Shaping a nanobody against a RelE/ParE family toxin

The site on this bacterial type II toxin-antitoxin system toxin, of the RelE/ParE family, posed a mixed chemical problem. A binder had to cover nonpolar side chains on a helix, satisfy the backbone of a neighbouring strand, and accommodate the positive charges of arginine and lysine nearby. All structures and binding effects described here are plausible estimates from computational prediction, and none was measured.

The target sequence was: MVFIESSRFSDRRRRYLDDDAFRSLQNLILMHPEQGRLIRGGRGLRKIRFAPSGRGKSGAFRVIYYLAVGESIIYLLDLYSKSDKDDLTPDEIKALAALIKP

The starting nanobody was: EVQLQASGGGLVQAGGSLRLSCAASGSNFIILGMAWYRQSPGKERELVAKSTSGGITYADSVKGRFTISNDAAKNTVDLQMNSLKPEDTAVYYCNALYALGYDEDPVPSLVWGQGTQVTVSS

Backbone model:
């Protein structure tokens, strides 16, 4: 299983996650790649919450990813905290889904 | 916070069997999945077997010889290892995917147990 990062994801993980936290996120997704909730209208995009060092729900990040089952690839598309925004807009979902043709 | 305790390792002759056990303890948690990994000297840690709601997965090198099983009431996962080979010699680690509380929108967390040595002699 291979991880591929969007530029937005890479920029944000370097700001928000140290190397150990990012490794923990990767291992968490690998444990059960389908655990993320499918996003309505996201054309297979998934959302999972991730709390570094067990900080609980208030300290959690939202991670947007796509599981390419046939290619054994996980696309890491976005990372944000609740203080950044509450939820993705339909236009933001559409833009992220466009990164994962078609 | 959830803690894992692995047990059941030891020394066994080739062709023998061992049963590893991994128990999760803590307050107010639900196990979402558990797995066994191993690490041989000079190699990276590799998946041996995992059990989640998505099903059970085995490494090719252990299929037909190893069996993973859960006991949800005890929050344990066992690895029955049969027909052991010297190549199975490694430190075995369990991990668990869990959630705190009984929330409809849980935040999953991953925790690792301490390693337990398995040595298979010829």
């Amino acid at each position: 299983m291979v991880f591929i990062e969007s530029s937005r994801f890479s920029d944000r993980r370097r700001r928000y996650l140290d190397d150990d936290a990012f490794r923990s996120l990767q291992n968490l997704i690998l444990m059960h790649p389908e655990q993320g909730r499918l996003i309505r209208g996201g054309r297979g995009l998934r959302k999972i919450r991730f709390a570094p060092s067990g900080r609980g729900k208030s300290g959690a990040f939202r991670v947007i990813y796509y599981l390419a089952v046939g290619e054994s690839i996980i696309y890491l598309l976005d990372l944000y905290s609740k203080s950044d925004k509450d939820d993705l807009t339909p236009d933001e979902i559409k833009a992220l889904a466009a990164l994962i043709k078609p | 916070e959830v803690q894992l305790q692995a047990s059941g390792g030891g020394l066994v002759q080739a062709g023998g069997s061992l049963r590893l056990s991994c128990a999760a303890s803590g307050s107010n948690f639900i196990i979402l999945g558990m797995a066994w990994y191993r690490q041989s000297p000079g190699k990276e840690r590799e998946l041996v077997a995992k059990s989640t709601s998505g099903g059970i997965t085995y490494a090719d090198s252990v299929k037909g010889r190893f069996t993973i099983s859960n006991d949800a009431a005890k929050n344990t996962v066992d690895l029955q290892m049969n027909s052991l080979k010297p190549e199975d010699t490694a430190v075995y680690y369990c991990n668990a995917l869990y959630a705190l509380g009984y929330d409809e929108d849980p935040v999953p967390s991953l925790v690792w147990g301490q390693g337990t040595q398995v040595t298979v002699s010829s």

Residues are numbered sequentially along each chain, without an antibody numbering scheme. Initially, the binder's CDR1 and CDR2 loops met target Leu30, Met31 and His32, while CDR3 reached from the target helix at Asn27 and Leu28, across the strand at Ile48 to Ala51, to the loop bearing Lys57. Each mutant was built on the best design so far and compared with it.

The first mutant combined L97M and E104D in CDR3. Leu97 had packed against target Leu28 and Met31, whereas Glu104 had no stable contact. This mutant was predicted to bind more avidly than the starting design, and both mutations were kept. Met97 additionally reached target Gln35, perhaps through its longer, flexible side chain, while Asp104 remained free. Binder Pro108 and Ser109 gained hydrogen bonds to the backbone of target Ala51, although some contacts elsewhere lapsed. Neither mutation could be credited alone.

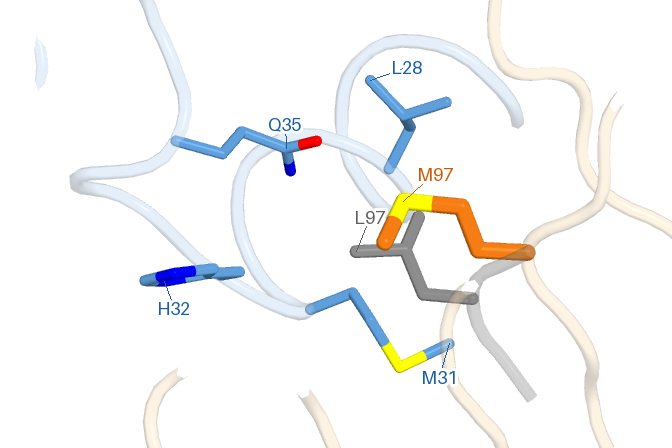
L97M near target Leu28, Met31, His32 and Gln35, with the old side chain gray, the new one orange and target residues blue. Dashes in these pictures mark polar contacts in a single prediction; the text follows the consensus of the predictions, so the two can differ.

N95Q lengthened a CDR3 asparagine that only grazed target Met31. Predicted binding stayed level, and the mutation was set aside. Gln95 brushed target Asn27 as well as Met31, apparently too lightly to matter.

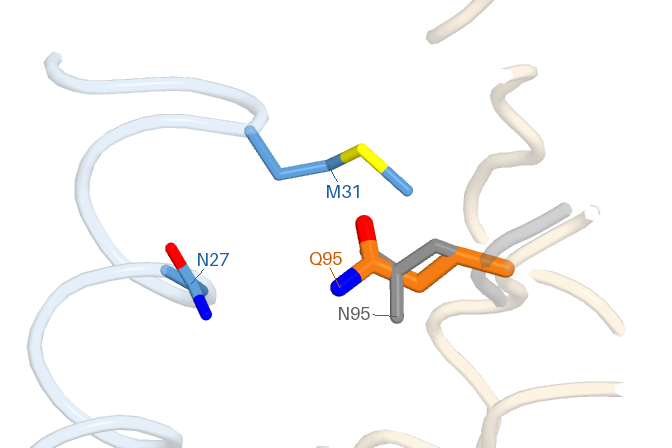
N95Q beside target Asn27 and Met31.

M34L replaced a CDR1 methionine that also made only slight contact with target Met31. Carrying it, the binder was expected to bind like the best design so far, which stood. Leu34 remained equally peripheral, so exchanging one nonpolar side chain for another probably changed little.

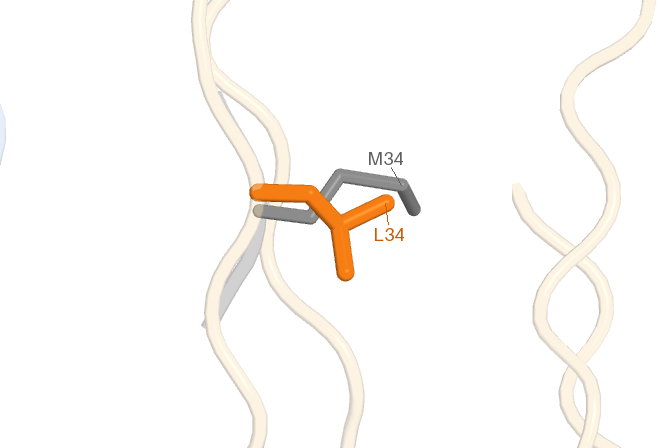
M34L, with no target residue close enough to be drawn.

G54A in CDR2 was paired with S109N in CDR3. Gly54 had grazed target His32, and Ser109 had hydrogen-bonded to the backbone of target Ala51. The mutant was predicted to bind far less avidly and was discarded. No reliable bound arrangement emerged. Alanine might have restricted a turn that needed glycine, or asparagine might have fitted poorly against the strand.

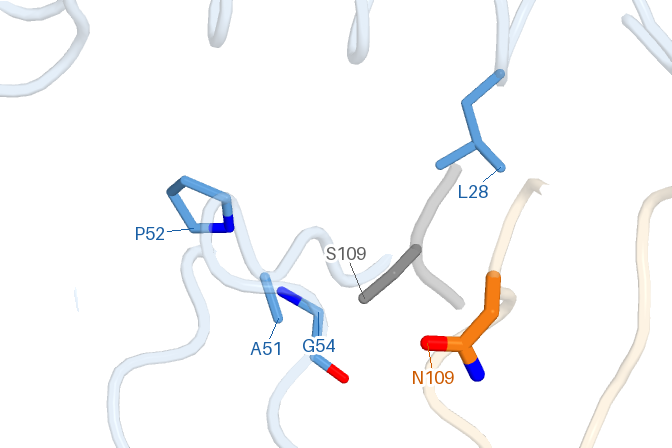
S109N near target Leu28, Ala51 and Pro52.

A96L and L110R altered two CDR3 residues. Ala96 had lightly touched target Met31, while Leu110 had rested on Ser24, Asn27 and Leu28 of the target helix. Computed binding dropped steeply, and the pair was rejected. The complex could not be modelled with confidence. A charge in place of nonpolar packing was a plausible cause, as was crowding at position 96.

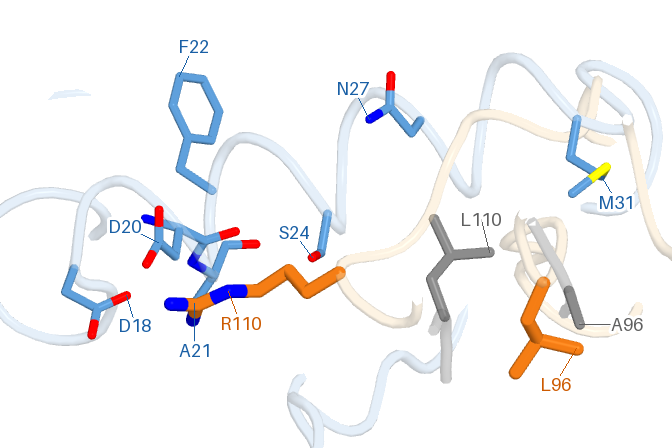
L110R and A96L laid onto the earlier design's pose, near target Ser24, Asn27 and Met31.

The next mutant joined L100N and S109T in CDR3, where Leu100 had skimmed target Gly56 and Ser109 bonded to the backbone of target Ala51. With these mutations, the binder was expected to bind worse, and neither was retained. Asn100 made no stable contact, and Thr109 merely brushed target Leu28. Binder positions 108 and 109 both lost their bonds to Ala51, while several contacts of the starting design returned. Threonine's extra methyl group may have displaced the loop from the strand, though L100N could also have contributed.

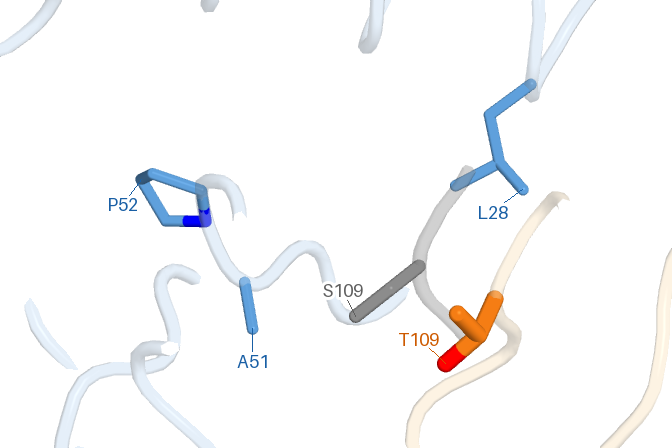
S109T beside target Leu28, Ala51 and Pro52.

G33L in CDR1 accompanied S109D. Gly33 had lain just within reach of target Met31, and Ser109 supplied its bond to target Ala51. This mutant was predicted to bind far less avidly and was abandoned. Its placement on the target was uncertain. A carboxylate cannot donate a hydrogen bond as serine's hydroxyl can, but the added bulk at position 33 was an equally possible cause.

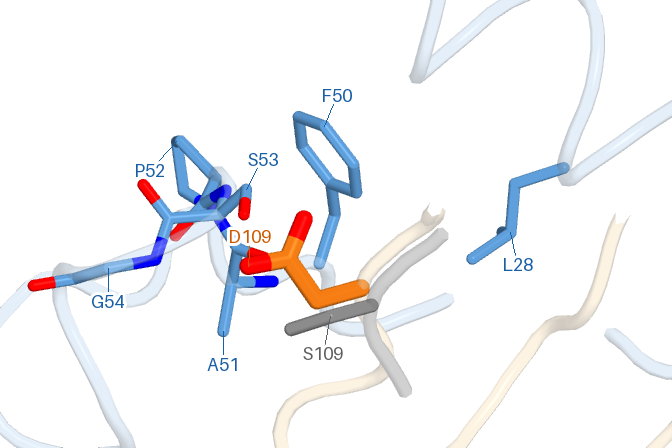
S109D laid onto the earlier design's pose, near target Leu28, Phe50, Ala51 and Pro52.

D105E extended a CDR3 aspartate that formed a salt bridge with target Arg49 and a backbone hydrogen bond to target Lys57. Predicted binding fell sharply, so aspartate stayed. No dependable model of the complex resulted. Because the charge was unchanged, the loss suggested that this position required the shorter side chain's geometry.

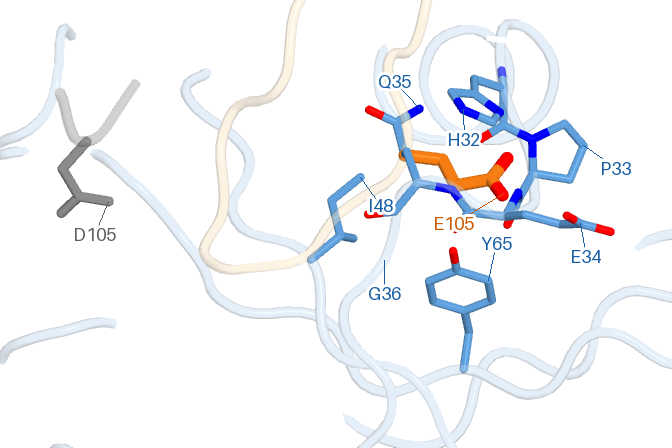
D105E laid onto the earlier design's pose, near target Gln35, Ile48 and Tyr65.

M34W placed a large aromatic residue where the CDR1 methionine had grazed target Met31. Carrying it, the binder was predicted to bind much as before, and it was not adopted. Even tryptophan scarcely reached Met31, which, together with M34L, suggested that this side chain contributed little to the interface.

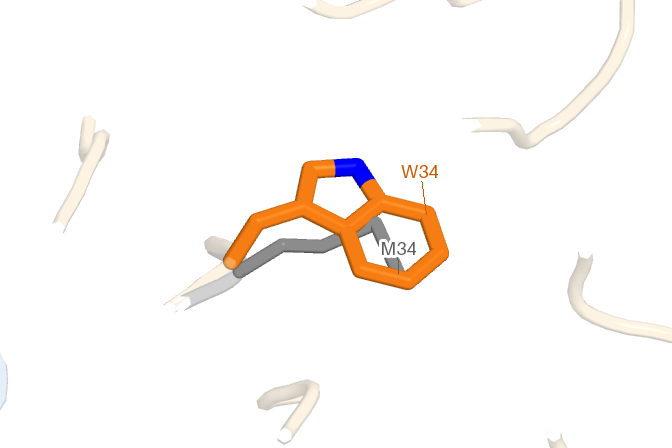
M34W, with no target residue near enough to be shown.

G54L and L100T changed residues that had made glancing contacts with target His32 and Gly56, respectively. The mutant was expected to bind far less avidly and was not pursued. It could not be placed reliably on the target. As with G54A, a side chain at position 54 may have strained CDR2, although a second mutation again obscured the cause.

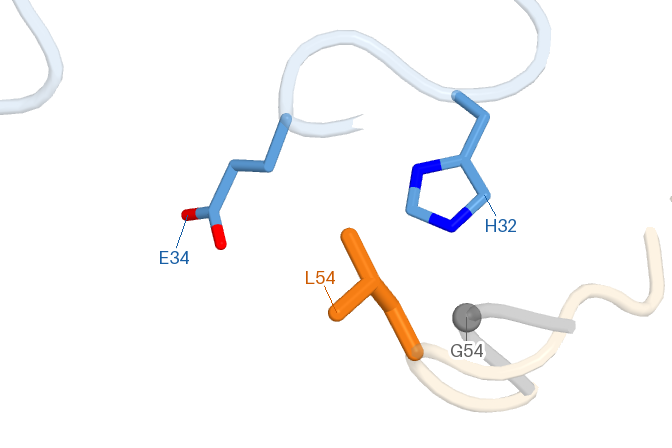
G54L near target His32 and Glu34.

P108Y replaced a CDR3 proline that packed on target Leu28 and shared a backbone hydrogen bond with target Ala51. Predicted binding rose greatly, and this mutant became the best design so far. Tyr108 packed against target Leu28, Gln35 and Ile48, hydrogen-bonded to Gln35, and paired its backbone with both Arg49 and Ala51. Unlike proline, tyrosine has a backbone NH to donate, so the gain probably combined better strand pairing with fuller packing. Binder Leu100 also settled onto target Gly56 and Lys57, and the backbone of Asp104 bonded to target Arg37, though binder Asp105 and Val107 each lost a contact.

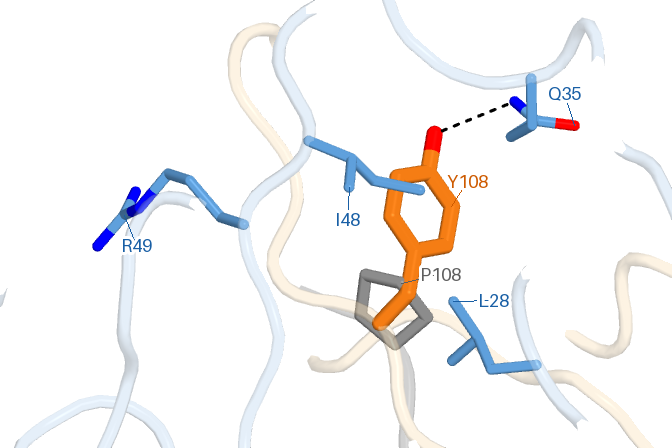
P108Y among target Leu28, Gln35, Ile48 and Arg49.

G54L was then combined with L100V. Gly54 still grazed target His32, but Leu100 now packed on target Gly56 and Lys57, with a backbone hydrogen bond to the latter. Bearing both mutations, the binder was predicted to bind far worse, and they were discarded. Leu54 packed on His32, but binder Thr52 lost that contact and binder Ala35 left target Met31. Val100 kept only its packing on Lys57. Leucine may have displaced neighbouring residues, while the shorter valine covered less of the target loop.

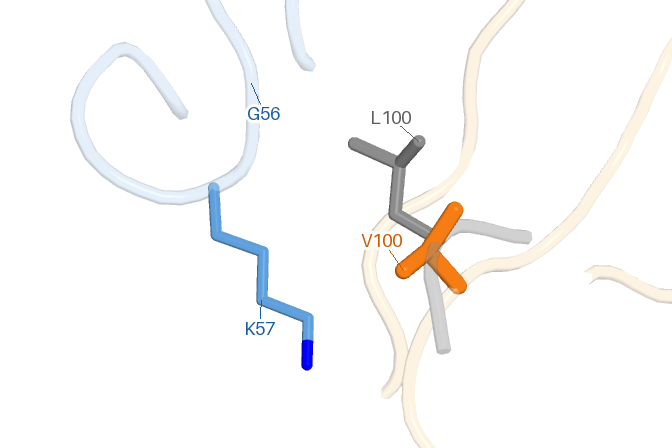
L100V beside target Gly56 and Lys57.

T57I changed a CDR2 threonine with no stable target contact. This mutant was predicted to bind less avidly, so threonine was retained. Ile57 was likewise out of contact, and binder Glu1 gained a hydrogen bond to the backbone of target Gly54. The contacts did not explain the decline.

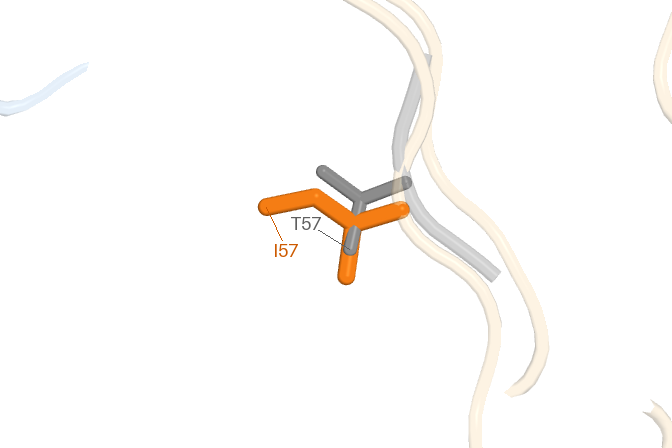
T57I, with no target residue within drawing distance.

L32N in CDR1 was tested with S53D in CDR2. Leu32 had no lasting contact, and Ser53 by now only brushed target His32. Computed binding rose, and both mutations were carried forward. Asp53 hydrogen-bonded to His32, Asn32 lightly touched target His32 and Gln35, and binder Lys50 gained packing on target Met31. A carboxylate is a good partner for histidine, but replacing a possibly exposed leucine may also have helped.

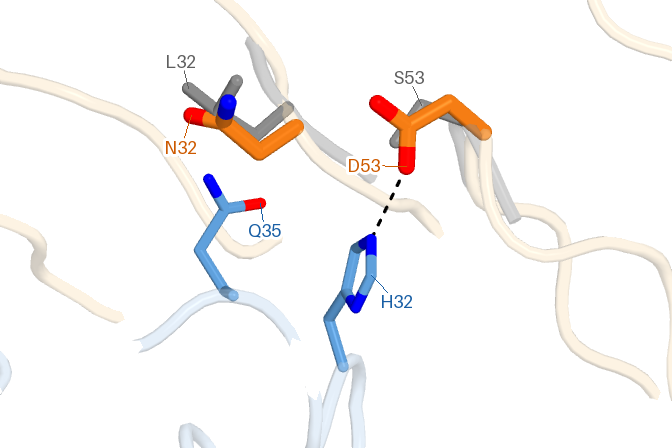
S53D and L32N near target His32 and Gln35.

L100I substituted an isomer for the leucine that lay on target Gly56 and Lys57. With it, the binder was expected to bind like the best design so far, and leucine remained. Ile100 preserved both packing contacts but lacked the backbone hydrogen bond to Lys57, suggesting that nonpolar coverage mattered more than that bond.

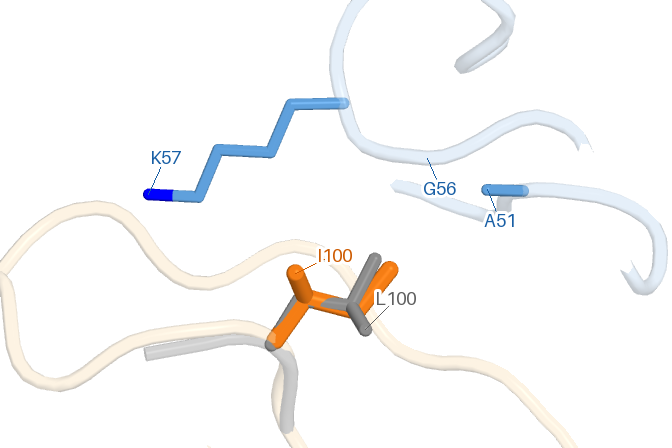
L100I near target Ala51, Gly56 and Lys57.

P106A and L110F were made together in CDR3. Pro106 had skimmed target Arg49, and Leu110 had packed on target Asn27 and Leu28. The mutant was predicted to bind about equally well and was not taken further. Ala106 remained marginal, while Phe110 extended the packing to target Ser24. The helix surface seemed to accept a larger nonpolar group without any net benefit.

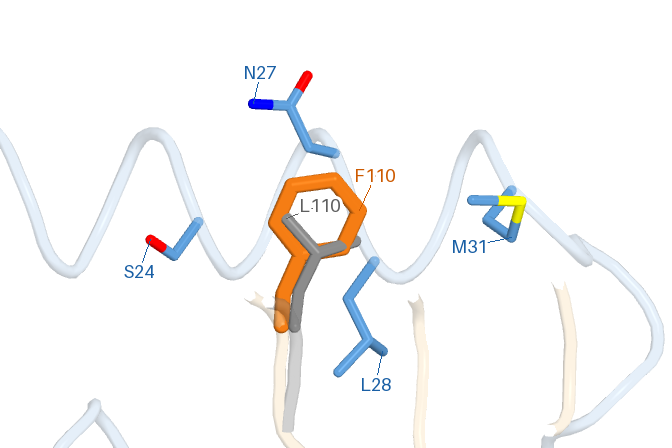
L110F against target Ser24, Asn27, Leu28 and Met31.

T52G removed a CDR2 side chain that packed on target Met31 and His32. Modelled binding dropped, and the mutation was rejected. Gly52 made no stable contact, and binder Asp53 lost its bond to His32. Threonine therefore appeared both to provide packing and to position its neighbour.

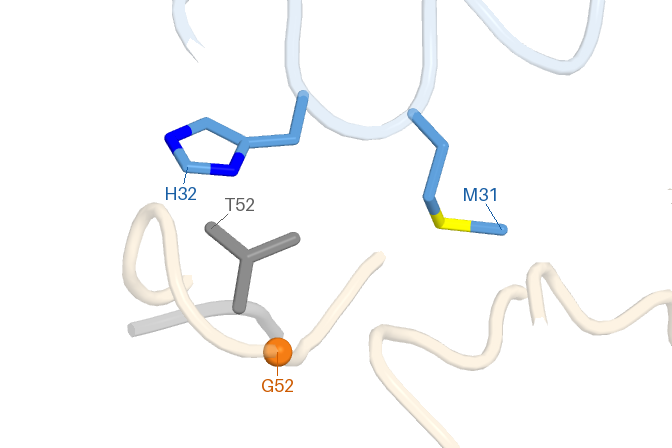
T52G beside target Met31 and His32.

T52L enlarged that same side chain on target Met31 and His32, while D103T replaced a CDR3 aspartate that formed a salt bridge with target Lys57. Carrying both, the binder was predicted to bind worse, and neither was kept. Leu52 packed only on His32, binder Asp53 again lost its hydrogen bond, and Thr103 had no steady partner. Either a poorer fit in CDR2 or the missing salt bridge could have been responsible.

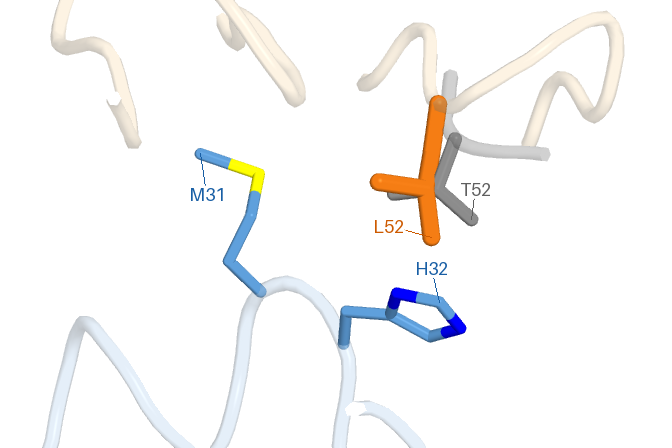
T52L beside target Met31 and His32.

N95Y introduced an aromatic ring where the CDR3 asparagine had grazed target Met31. This mutant was predicted to bind less avidly and was set aside. Yet Tyr95 packed on target Asn27 and Met31, and binder Leu110 gained contact with target Ser24. The contacts offered no explanation, although the ring may have caused strain that the smaller glutamine had avoided.

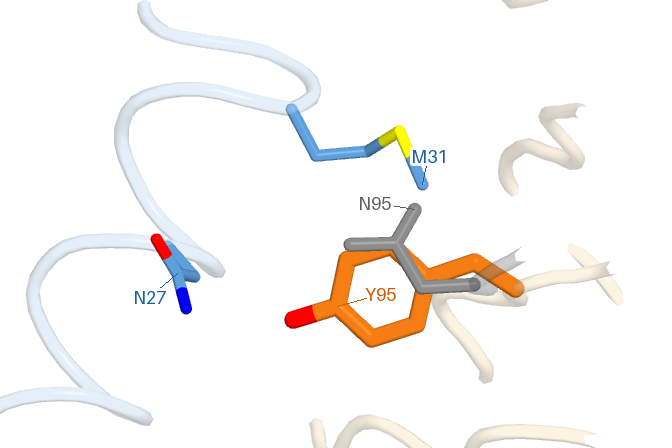
N95Y near target Asn27 and Met31.

The best design overall carried L32N, S53D, L97M, E104D and P108Y. Its interface was modelled confidently, and it was predicted to bind far better than the starting nanobody.

Its sequence was: EVQLQASGGGLVQAGGSLRLSCAASGSNFIINGMAWYRQSPGKERELVAKSTDGGITYADSVKGRFTISNDAAKNTVDLQMNSLKPEDTAVYYCNAMYALGYDDDPVYSLVWGQGTQVTVSS

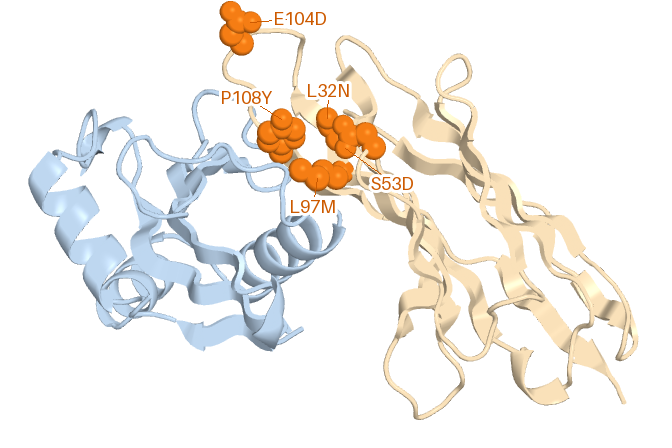
The final complex, with the target pale blue, the binder pale orange and side chains that differ from the start shown as orange spheres.

Taken together, the predictions favored a CDR3 that paired with the target strand while covering the adjacent helix. The clearest gain came from binder Tyr108, with its backbone against target Arg49 and Ala51 and its ring among Leu28, Gln35 and Ile48. Nonpolar side chains suited binder positions 97 and 110 on the helix, 107 on the strand and 100 on the Gly56 and Lys57 loop. Binder Asp105 met target Arg49 and Arg62, and Asp103 met Lys57. Around target Leu30, Met31 and His32, the favored arrangement comprised binder Ala35 and Thr52 for packing, Lys50 for bonds to the target backbone, and Asp53 for a bond to histidine.

The predictions argued against glutamate at binder position 105, glycine at 52, isoleucine at 57 and tyrosine at 95, whereas position 34 was tolerant. They also favored keeping the binder's flexible Gly54 and small, hydroxyl-bearing Ser109, and avoiding arginine at 110, although that evidence came only from double mutants.